Student: The target is an ASCH domain-containing protein from the TACK group: MRKMKFKLEYLKLLKMGKKRSTIRLEKKYREGEVIYLADTSGRIYGKARVSKIIEKSLNELDDVDALIDGFEDLQELKNALSNIYGEISDRQTIYIYYLDIIGWWKEPT

The starting nanobody, numbered sequentially along its chain, is: QVQLVESGGALVQPGGSLRLSCAASGFNSDKALMRWYRQAPGKEREWVAGMLFLTDSPSYEDSVKGRFTISRDDARNTVYLQMNSLKPEDTAVYYCNVIYRRQYWGQGTQVTVSS

Backbone model:
Amino acid sequence: MRKMKFKLEYLKLLKMGKKRSTIRLEKKYREGEVIYLADTSGRIYGKARVSKIIEKSLNELDDVDALIDGFEDLQELKNALSNIYGEISDRQTIYIYYLDIIGWWKEPT
Amino acid sequence: QVQLVESGGALVQPGGSLRLSCAASGFNSDKALMRWYRQAPGKEREWVAGMLFLTDSPSYEDSVKGRFTISRDDARNTVYLQMNSLKPEDTAVYYCNVIYRRQYWGQGTQVTVSS
């Protein structure tokens, strides 16, 4: 079972139900795969299933994608992506991983 | 224009059951996420349960898992929250929330669990 790593603040959003997806530049995980929810140091907090993967170009993201990903709007999401990955082309392929939380065994704090 | 209508809140005794409804109109999309939140007096609003329409997937906060069940009526754009084995700490205003083009909130329905 592989780890999916998040900033601690994003683990908090997942626990609070505000975040139901994560957006990555690489297709690393498969639909139906169960993964560990981990922080950036690899500490494990829970488990989720990858329930759906949607492939888009960056310019096809919208405010709904951002809200489900735990952001207030598309601009906040794009700022977060660029903070993580640097400058990203509008034509960059991205992957939206929808997550079904299976459970938590420690609080993201 | 999205409209949310919550119903089903009541006063019940501990151990009792309630079913809340959230009827949504003004959208037609598999991309919606409908959620239940609750807010007890003096506390922050907290997430309770959600239904992601895209995957038809329920999700639950840990303290309600096994007691609460969220379900969807596809024909009516309606989401239900079946609340069983109710406890005094479940007392709160329950809010329906939907993500569709933006975030929309209902006005809330009061659930009171008391002897």

Tutor: The structures, and every verdict on whether binding rises, falls or holds, come from computation rather than measurement.

Student: In the binder's CDR3, Ile99 rests against the target's Leu67 and Ile68, and Arg102 grazes Leu67. Is p.Ile99Val/p.Arg102Thr harmful or helpful?

Tutor: Harmful, the predictions suggest, so the starting design remains our template, the best so far. Val99 keeps Leu67 but loses Ile68, while Thr102 still grazes Leu67. The shorter valine may cover this helix less well, but the two mutations aren't separated.

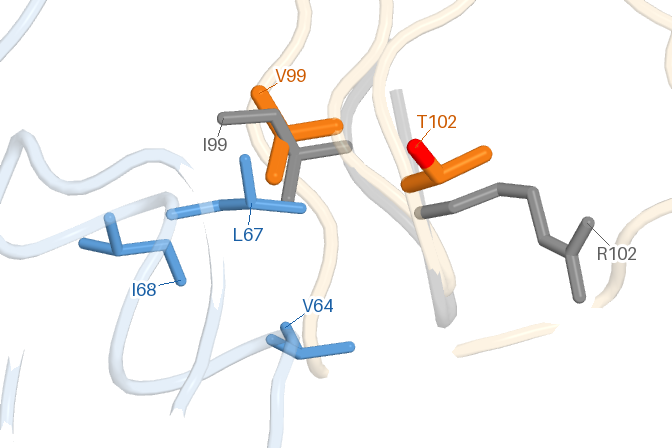
The p.Ile99Val/p.Arg102Thr mutations near target Val64, Leu67 and Ile68, with old side chains gray, new ones orange and target residues blue. These views use one predicted model apiece and draw its polar contacts as dashes; the text counts only contacts that most of the models share.

Student: Leu33 in CDR1 lies against target Ile68. Would you keep the p.Leu33Tyr variant or drop it?

Tutor: Keep it as the new template; predicted binding improves. Tyr33 trades Ile68 for a hydrogen bond to the backbone of target Gly17 and packing against Arg20. Binder Ser57 also gains a hydrogen bond to Arg20. Tyrosine probably suits this loop because it offers both a broad ring and a far-reaching hydroxyl.

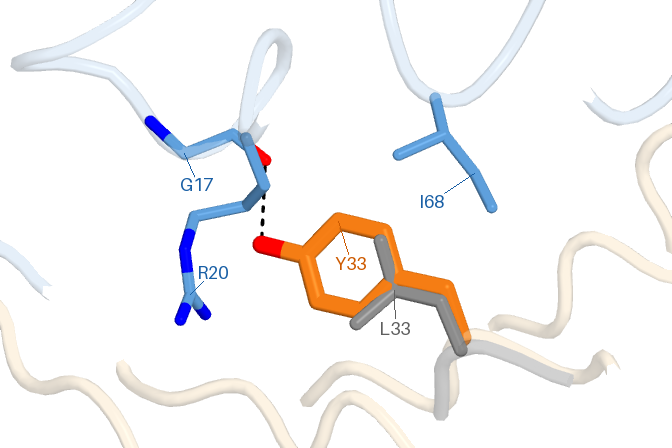
The p.Leu33Tyr mutation with target Gly17, Arg20 and Ile68.

Student: Leu54 in CDR2 contacts the target's strand residues Lys52, Ile54 and Tyr98. Suppose p.Leu54Ala were introduced. What would happen to binding?

Tutor: It would probably weaken, so the template stands. Ala54 retains Tyr98 and makes a backbone hydrogen bond to Lys52, but loses target Ile54. A lone methyl group likely covers too little of this surface.

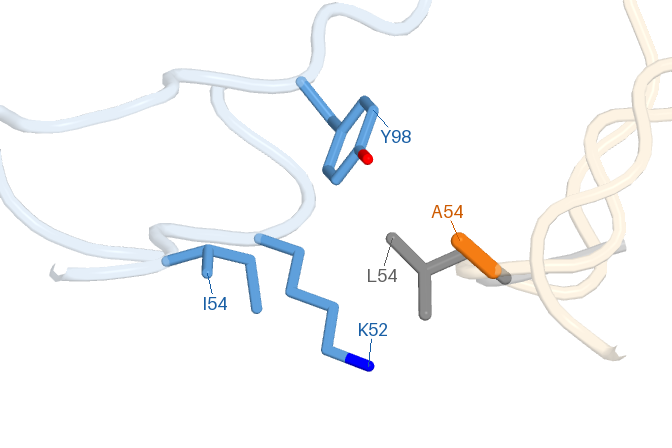
The p.Leu54Ala mutation with target Lys52, Ile54 and Tyr98.

Student: Also in CDR2, Leu52 nestles against target Arg20, Ile68 and Tyr98, and Ser59 hydrogen-bonds to Arg20. Is binding gained or reduced with p.Leu52Gly/p.Ser59Tyr?

Tutor: Greatly reduced, by prediction, and we discard the pair. No reliable complex emerges, so the new contacts are unknown. Glycine could leave a cavity, or tyrosine could crowd Arg20.

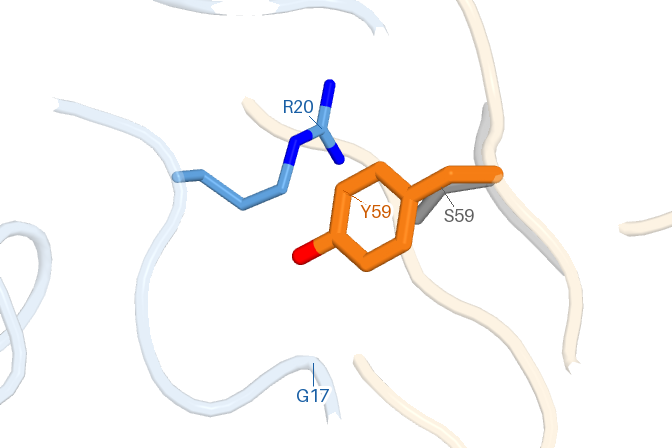
The p.Ser59Tyr mutation, overlaid on the earlier pose, with target Gly17 and Arg20.

Student: Tyr33 engages the target's Gly17 backbone and Arg20. Is binding diminished in the p.Tyr33His variant?

Tutor: Yes, predicted binding is diminished, and tyrosine stays. His33 still leans on Arg20, but both it and binder Arg35 are left without their hydrogen bonds to Gly17. Histidine is presumably too short to stand in for the tyrosine hydroxyl.

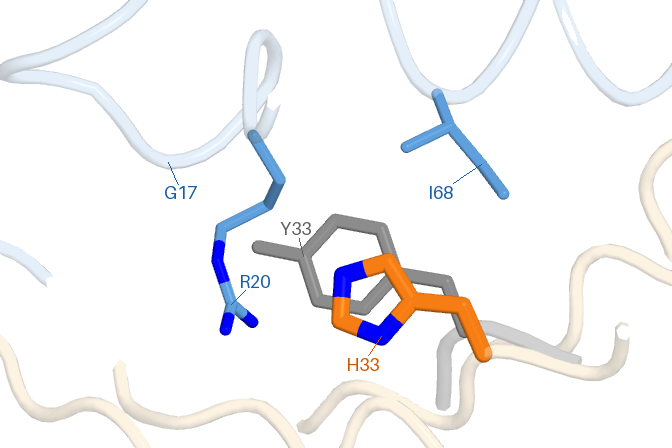
The p.Tyr33His mutation with target Gly17, Arg20 and Ile68.

Student: Leu54 sits on target Lys52, Ile54 and Tyr98, while Arg101 in CDR3 skims Asp63, Val64 and Leu67. Is p.Leu54Ile/p.Arg101Ser harmful or helpful?

Tutor: Helpful, according to the model, and both enter the template. Ser101 skims the same residues. The binder's Ile54 rests on Tyr98 and forms a backbone hydrogen bond to Lys52, just as alanine did, so these contacts don't explain the gain. Isoleucine's extra bulk may matter, but so may the change at 101.

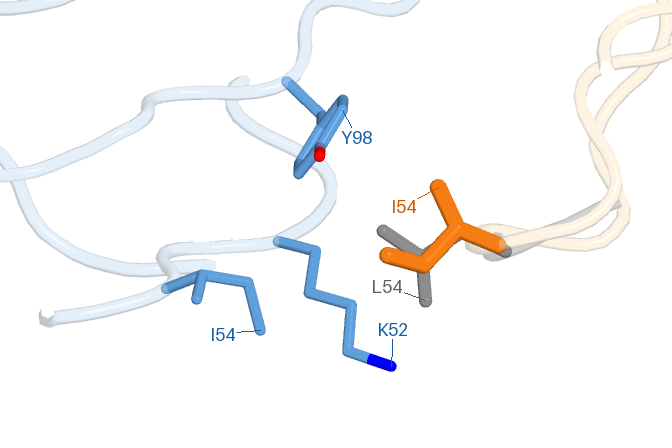
The p.Leu54Ile mutation with target Lys52, Ile54 and Tyr98.

Student: Tyr100 in CDR3 only brushes target Val64. Would you keep the p.Tyr100Ile variant or drop it?

Tutor: Drop it; computed binding suffers. Ile100 brushes Val64 too, so the contacts offer no explanation. A side chain that branches next to the backbone might alter the loop's shape.

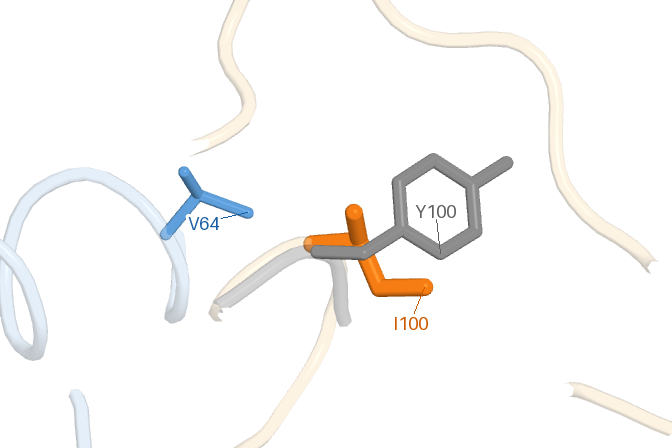
The p.Tyr100Ile mutation with target Val64.

Student: Lys31 in CDR1 forms salt bridges with target Asp62 and Asp65, touches Val64, and lies near the like-charged Lys56. Suppose p.Lys31Arg were introduced. What then?

Tutor: Binding would likely improve, and this becomes the template. Arg31 has the same partners and still sits near Lys56. Its flat guanidinium group offers more hydrogen-bond donors, which may let it bridge the two aspartates more effectively.

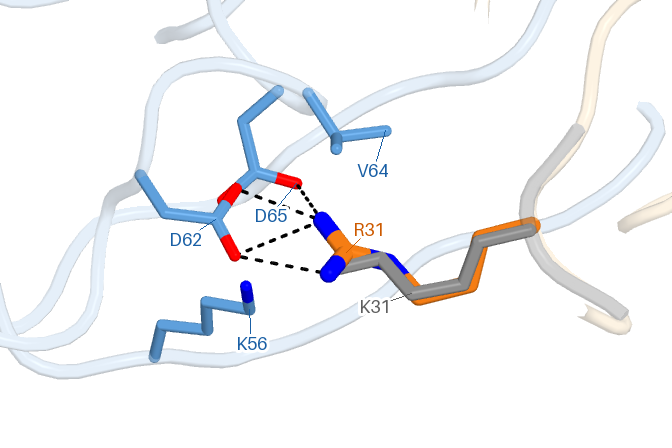
The p.Lys31Arg mutation with target Lys56, Asp62, Val64 and Asp65.

Student: Arg35 in CDR1 hydrogen-bonds to the target's Gly17 backbone, Leu52 meets Arg20, Ile68 and Tyr98, and Arg102 grazes Leu67. Is binding gained or reduced with p.Arg35His/p.Leu52Tyr/p.Arg102Gln?

Tutor: Sharply reduced in the prediction, so none is retained. The binder can't be placed with any certainty. Histidine might fall short of Gly17, or tyrosine might overfill the leucine's space, but this round can't assign blame.

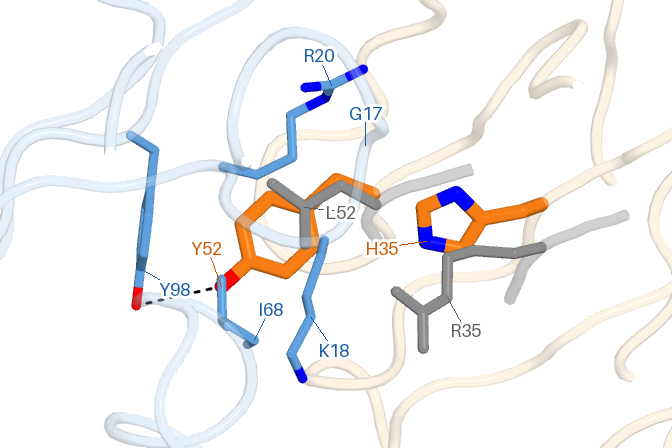
The p.Arg35His/p.Leu52Tyr mutations with target Gly17, Lys18, Arg20, Ile68 and Tyr98.

Student: Take that same Leu52, among target Arg20, Ile68 and Tyr98. Is binding diminished with p.Leu52Tyr alone?

Tutor: Yes, severely, as modelled, and leucine stays. Again there is no trustworthy arrangement. This mutation is enough to account for the previous round's loss, probably because a long, rigid ring doesn't fit where leucine does.

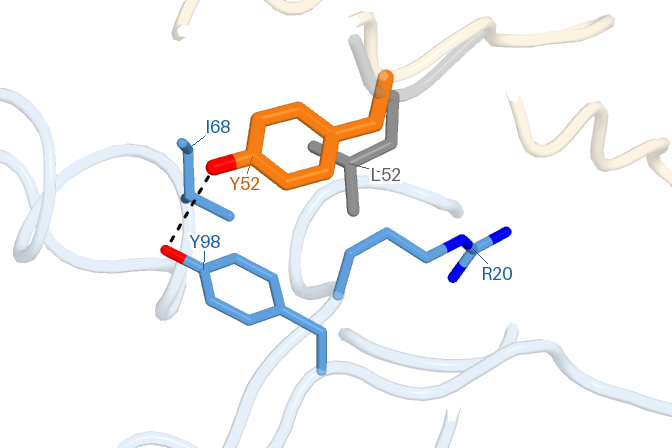
The p.Leu52Tyr mutation with target Arg20, Ile68 and Tyr98.

Student: Asp56 in CDR2 has no consistent partner, Ile99 lies against target Leu67, and Tyr100 brushes Val64. Is p.Asp56Asn/p.Ile99Leu/p.Tyr100Ala harmful or helpful?

Tutor: Helpful, by computation, and all three join the template. Asn56 remains unengaged, Leu99 keeps Leu67, and Ala100 lightly touches Val64 and Leu67. Meanwhile binder Leu52 and Ser57 let go of Arg20, and framework Lys65 loses its hydrogen bond to the target's Ile102 backbone. The contacts don't account for the improvement, and no single mutation can claim it.

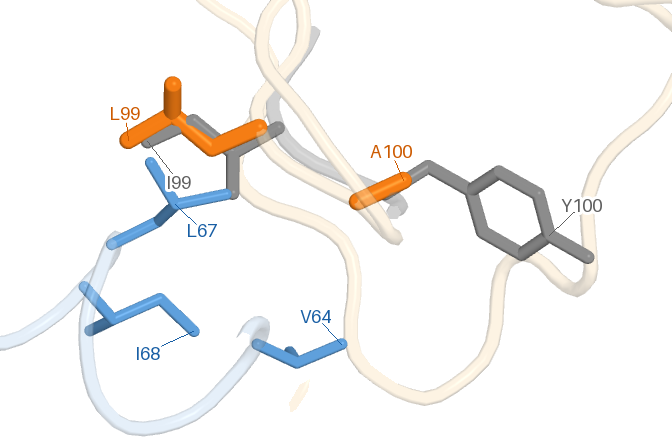
The p.Ile99Leu/p.Tyr100Ala mutations with target Val64, Leu67 and Ile68.

Student: Ser59 hydrogen-bonds to target Arg20. Would you keep the p.Ser59Gly variant or drop it?

Tutor: Either way; predicted binding hardly shifts, so the template keeps serine. Gly59 makes only glancing contact with Arg20. However, binder Leu52 regains Arg20 and Tyr98, and Ser57 bonds to Arg20 again, which may compensate for the missing hydroxyl.

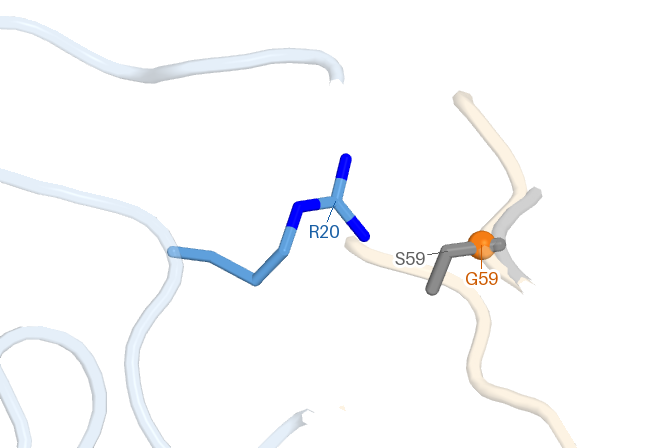
The p.Ser59Gly mutation with target Arg20.

Student: Arg31 pairs with target Asp62 and Asp65, beside Val64 and Lys56. Suppose p.Arg31Tyr were introduced. What would happen?

Tutor: Binding would probably weaken a great deal, so arginine stays. Tyr31 finds no lasting partner, and the interface rearranges. Binder Trp47 picks up Arg20 and Lys65 regains the Ile102 backbone, but Ser59 loses Arg20 and the binder's own Asp62 loses its salt bridge to target Lys15. A neutral ring apparently can't replace the positive charge at this acidic patch.

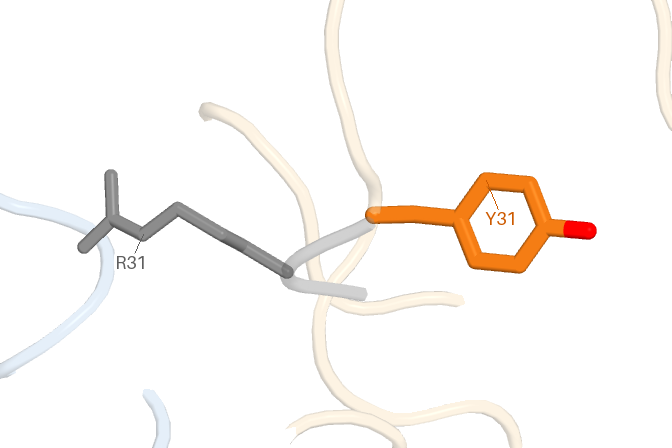
The p.Arg31Tyr mutation, with the old binder overlaid on the new pose and no target residue near enough to draw.

Student: Thr55 in CDR2 sits against target Ser51, Lys52 and Tyr98. Is binding gained or reduced with p.Thr55Leu?

Tutor: Reduced, the model indicates, and we keep threonine. Leu55 touches the same three residues, and binder Leu52 even recovers Arg20, so no lost contact explains it. This fairly polar stretch of strand may prefer a compact, polar neighbor.

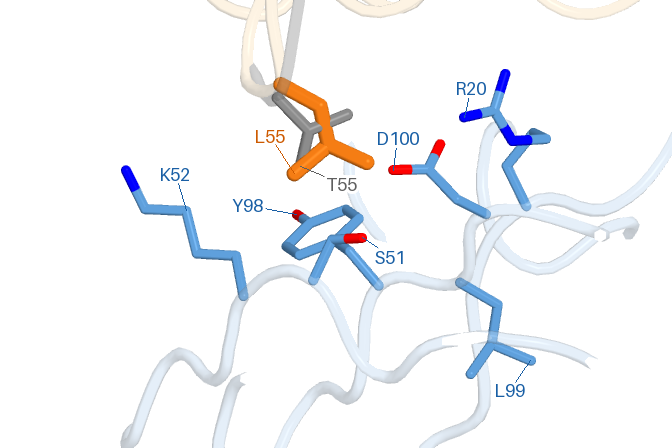
The p.Thr55Leu mutation with target Arg20, Ser51, Lys52, Tyr98, Leu99 and Asp100.

Student: Ser57 in CDR2 hydrogen-bonds to target Asp100. Is binding diminished in the p.Ser57Arg variant?

Tutor: No, it is predicted to stay about level, and the template is unchanged. Arg57 lies along Asp100 and forms a salt bridge with it. The cost of desolvating and immobilizing a long charged side chain may cancel that benefit.

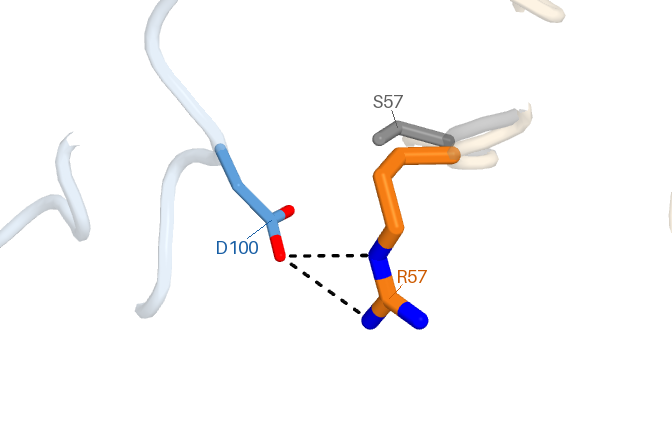
The p.Ser57Arg mutation with target Asp100.

Student: Thr55 contacts target Ser51, Lys52 and Tyr98. Ala100 and Ser101 skim Val64 and Leu67, and Ser101 also reaches Asp63. Is p.Thr55Leu/p.Ala100Asn/p.Ser101Gly harmful or helpful?

Tutor: Very harmful, going by the predictions, so we leave it behind. No dependable binding position is found. Leu55 alone costs less than this, which suggests the CDR3 mutations add to the damage, perhaps by loosening the loop.

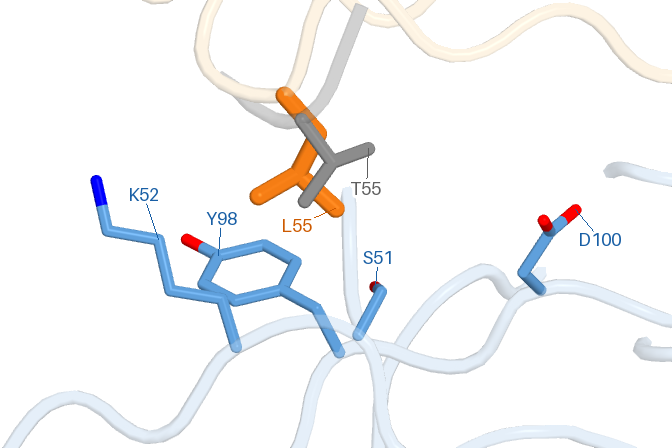
The p.Thr55Leu mutation with target Ser51, Lys52, Tyr98 and Asp100.

Student: Arg31 bridges target Asp62 and Asp65, Leu52 rests on Ile68, and Thr55 meets Ser51, Lys52 and Tyr98. Would you keep the p.Arg31Tyr/p.Leu52Arg/p.Thr55Asn variant or drop it?

Tutor: Drop it; predicted binding suffers badly, and the complex is too uncertain to read. Tyr31 is already very damaging alone. Arg52 might also put unwelcome charge near Ile68 and Arg20, but neither it nor Asn55 can be judged separately.

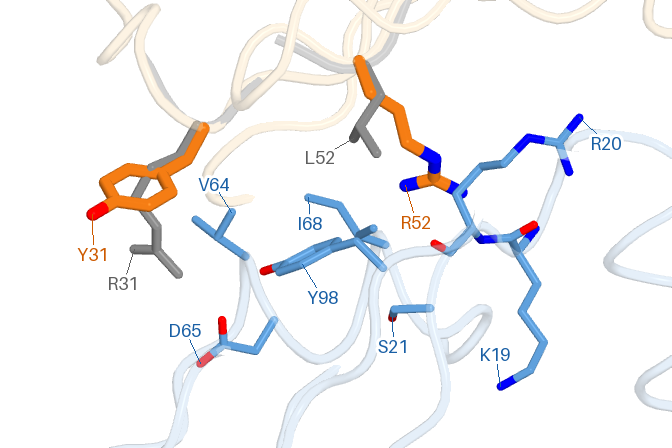
The p.Arg31Tyr/p.Leu52Arg mutations, overlaid on the earlier pose, near target Arg20, Val64, Asp65, Ile68 and Tyr98.

Student: Leu99 lies against target Leu67. Suppose p.Leu99Ser were introduced. What would happen to binding?

Tutor: Probably little change at all, so the template keeps leucine. Ser99 still contacts Leu67, although binder Arg35 loses its hydrogen bond to Gly17. A large hydrophobic side chain seems dispensable here, which cautions against blaming valine's size in the first round.

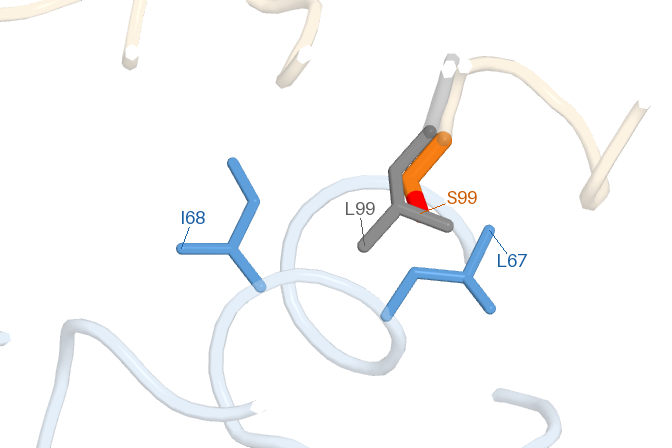
The p.Leu99Ser mutation with target Leu67 and Ile68.

Student: Which design is best overall?

Tutor: The current template, carrying p.Lys31Arg/p.Leu33Tyr/p.Leu54Ile/p.Asp56Asn/p.Ile99Leu/p.Tyr100Ala/p.Arg101Ser. It is predicted to bind far better than the starting nanobody, with a confidently modelled interface.

Its sequence is: QVQLVESGGALVQPGGSLRLSCAASGFNSDRAYMRWYRQAPGKEREWVAGMLFITNSPSYEDSVKGRFTISRDDARNTVYLQMNSLKPEDTAVYYCNVLASRQYWGQGTQVTVSS

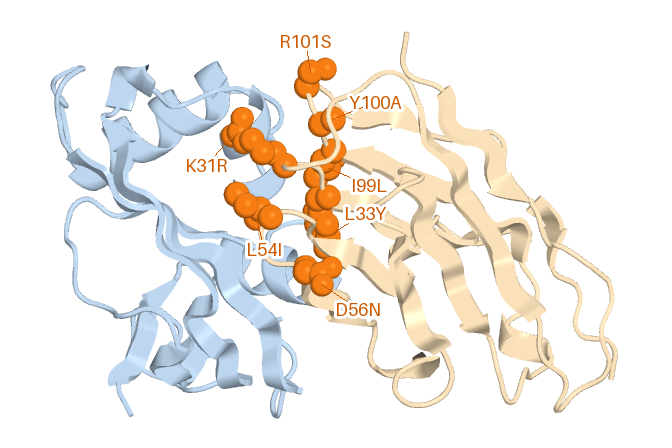
The final complex, with the target pale blue, the binder pale orange and side chains that differ from the start as orange spheres.

Student: What does this target want from a binder?

Tutor: The predictions favor a positive charge at binder position 31, preferably arginine, facing target Asp62 and Asp65. They favor tyrosine at 33, reaching the Gly17 backbone and Arg20, and leucine at 52, against Ile68. On the target's strands around Lys52 and Tyr98, they prefer a substantial aliphatic side chain at 54 and threonine over leucine at 55.

Binder Arg35 at Gly17, Trp47 at Met16 and Gly17, and Asp62 at Lys15 support the modelled interface, though none is changed on its own. Positions 57, 59 and 99 look more forgiving, accepting arginine, glycine and serine respectively with no predicted gain.

The predictions argue most strongly against tyrosine at 31 or 52, and also against histidine at 33, alanine at 54, leucine at 55 and isoleucine at 100.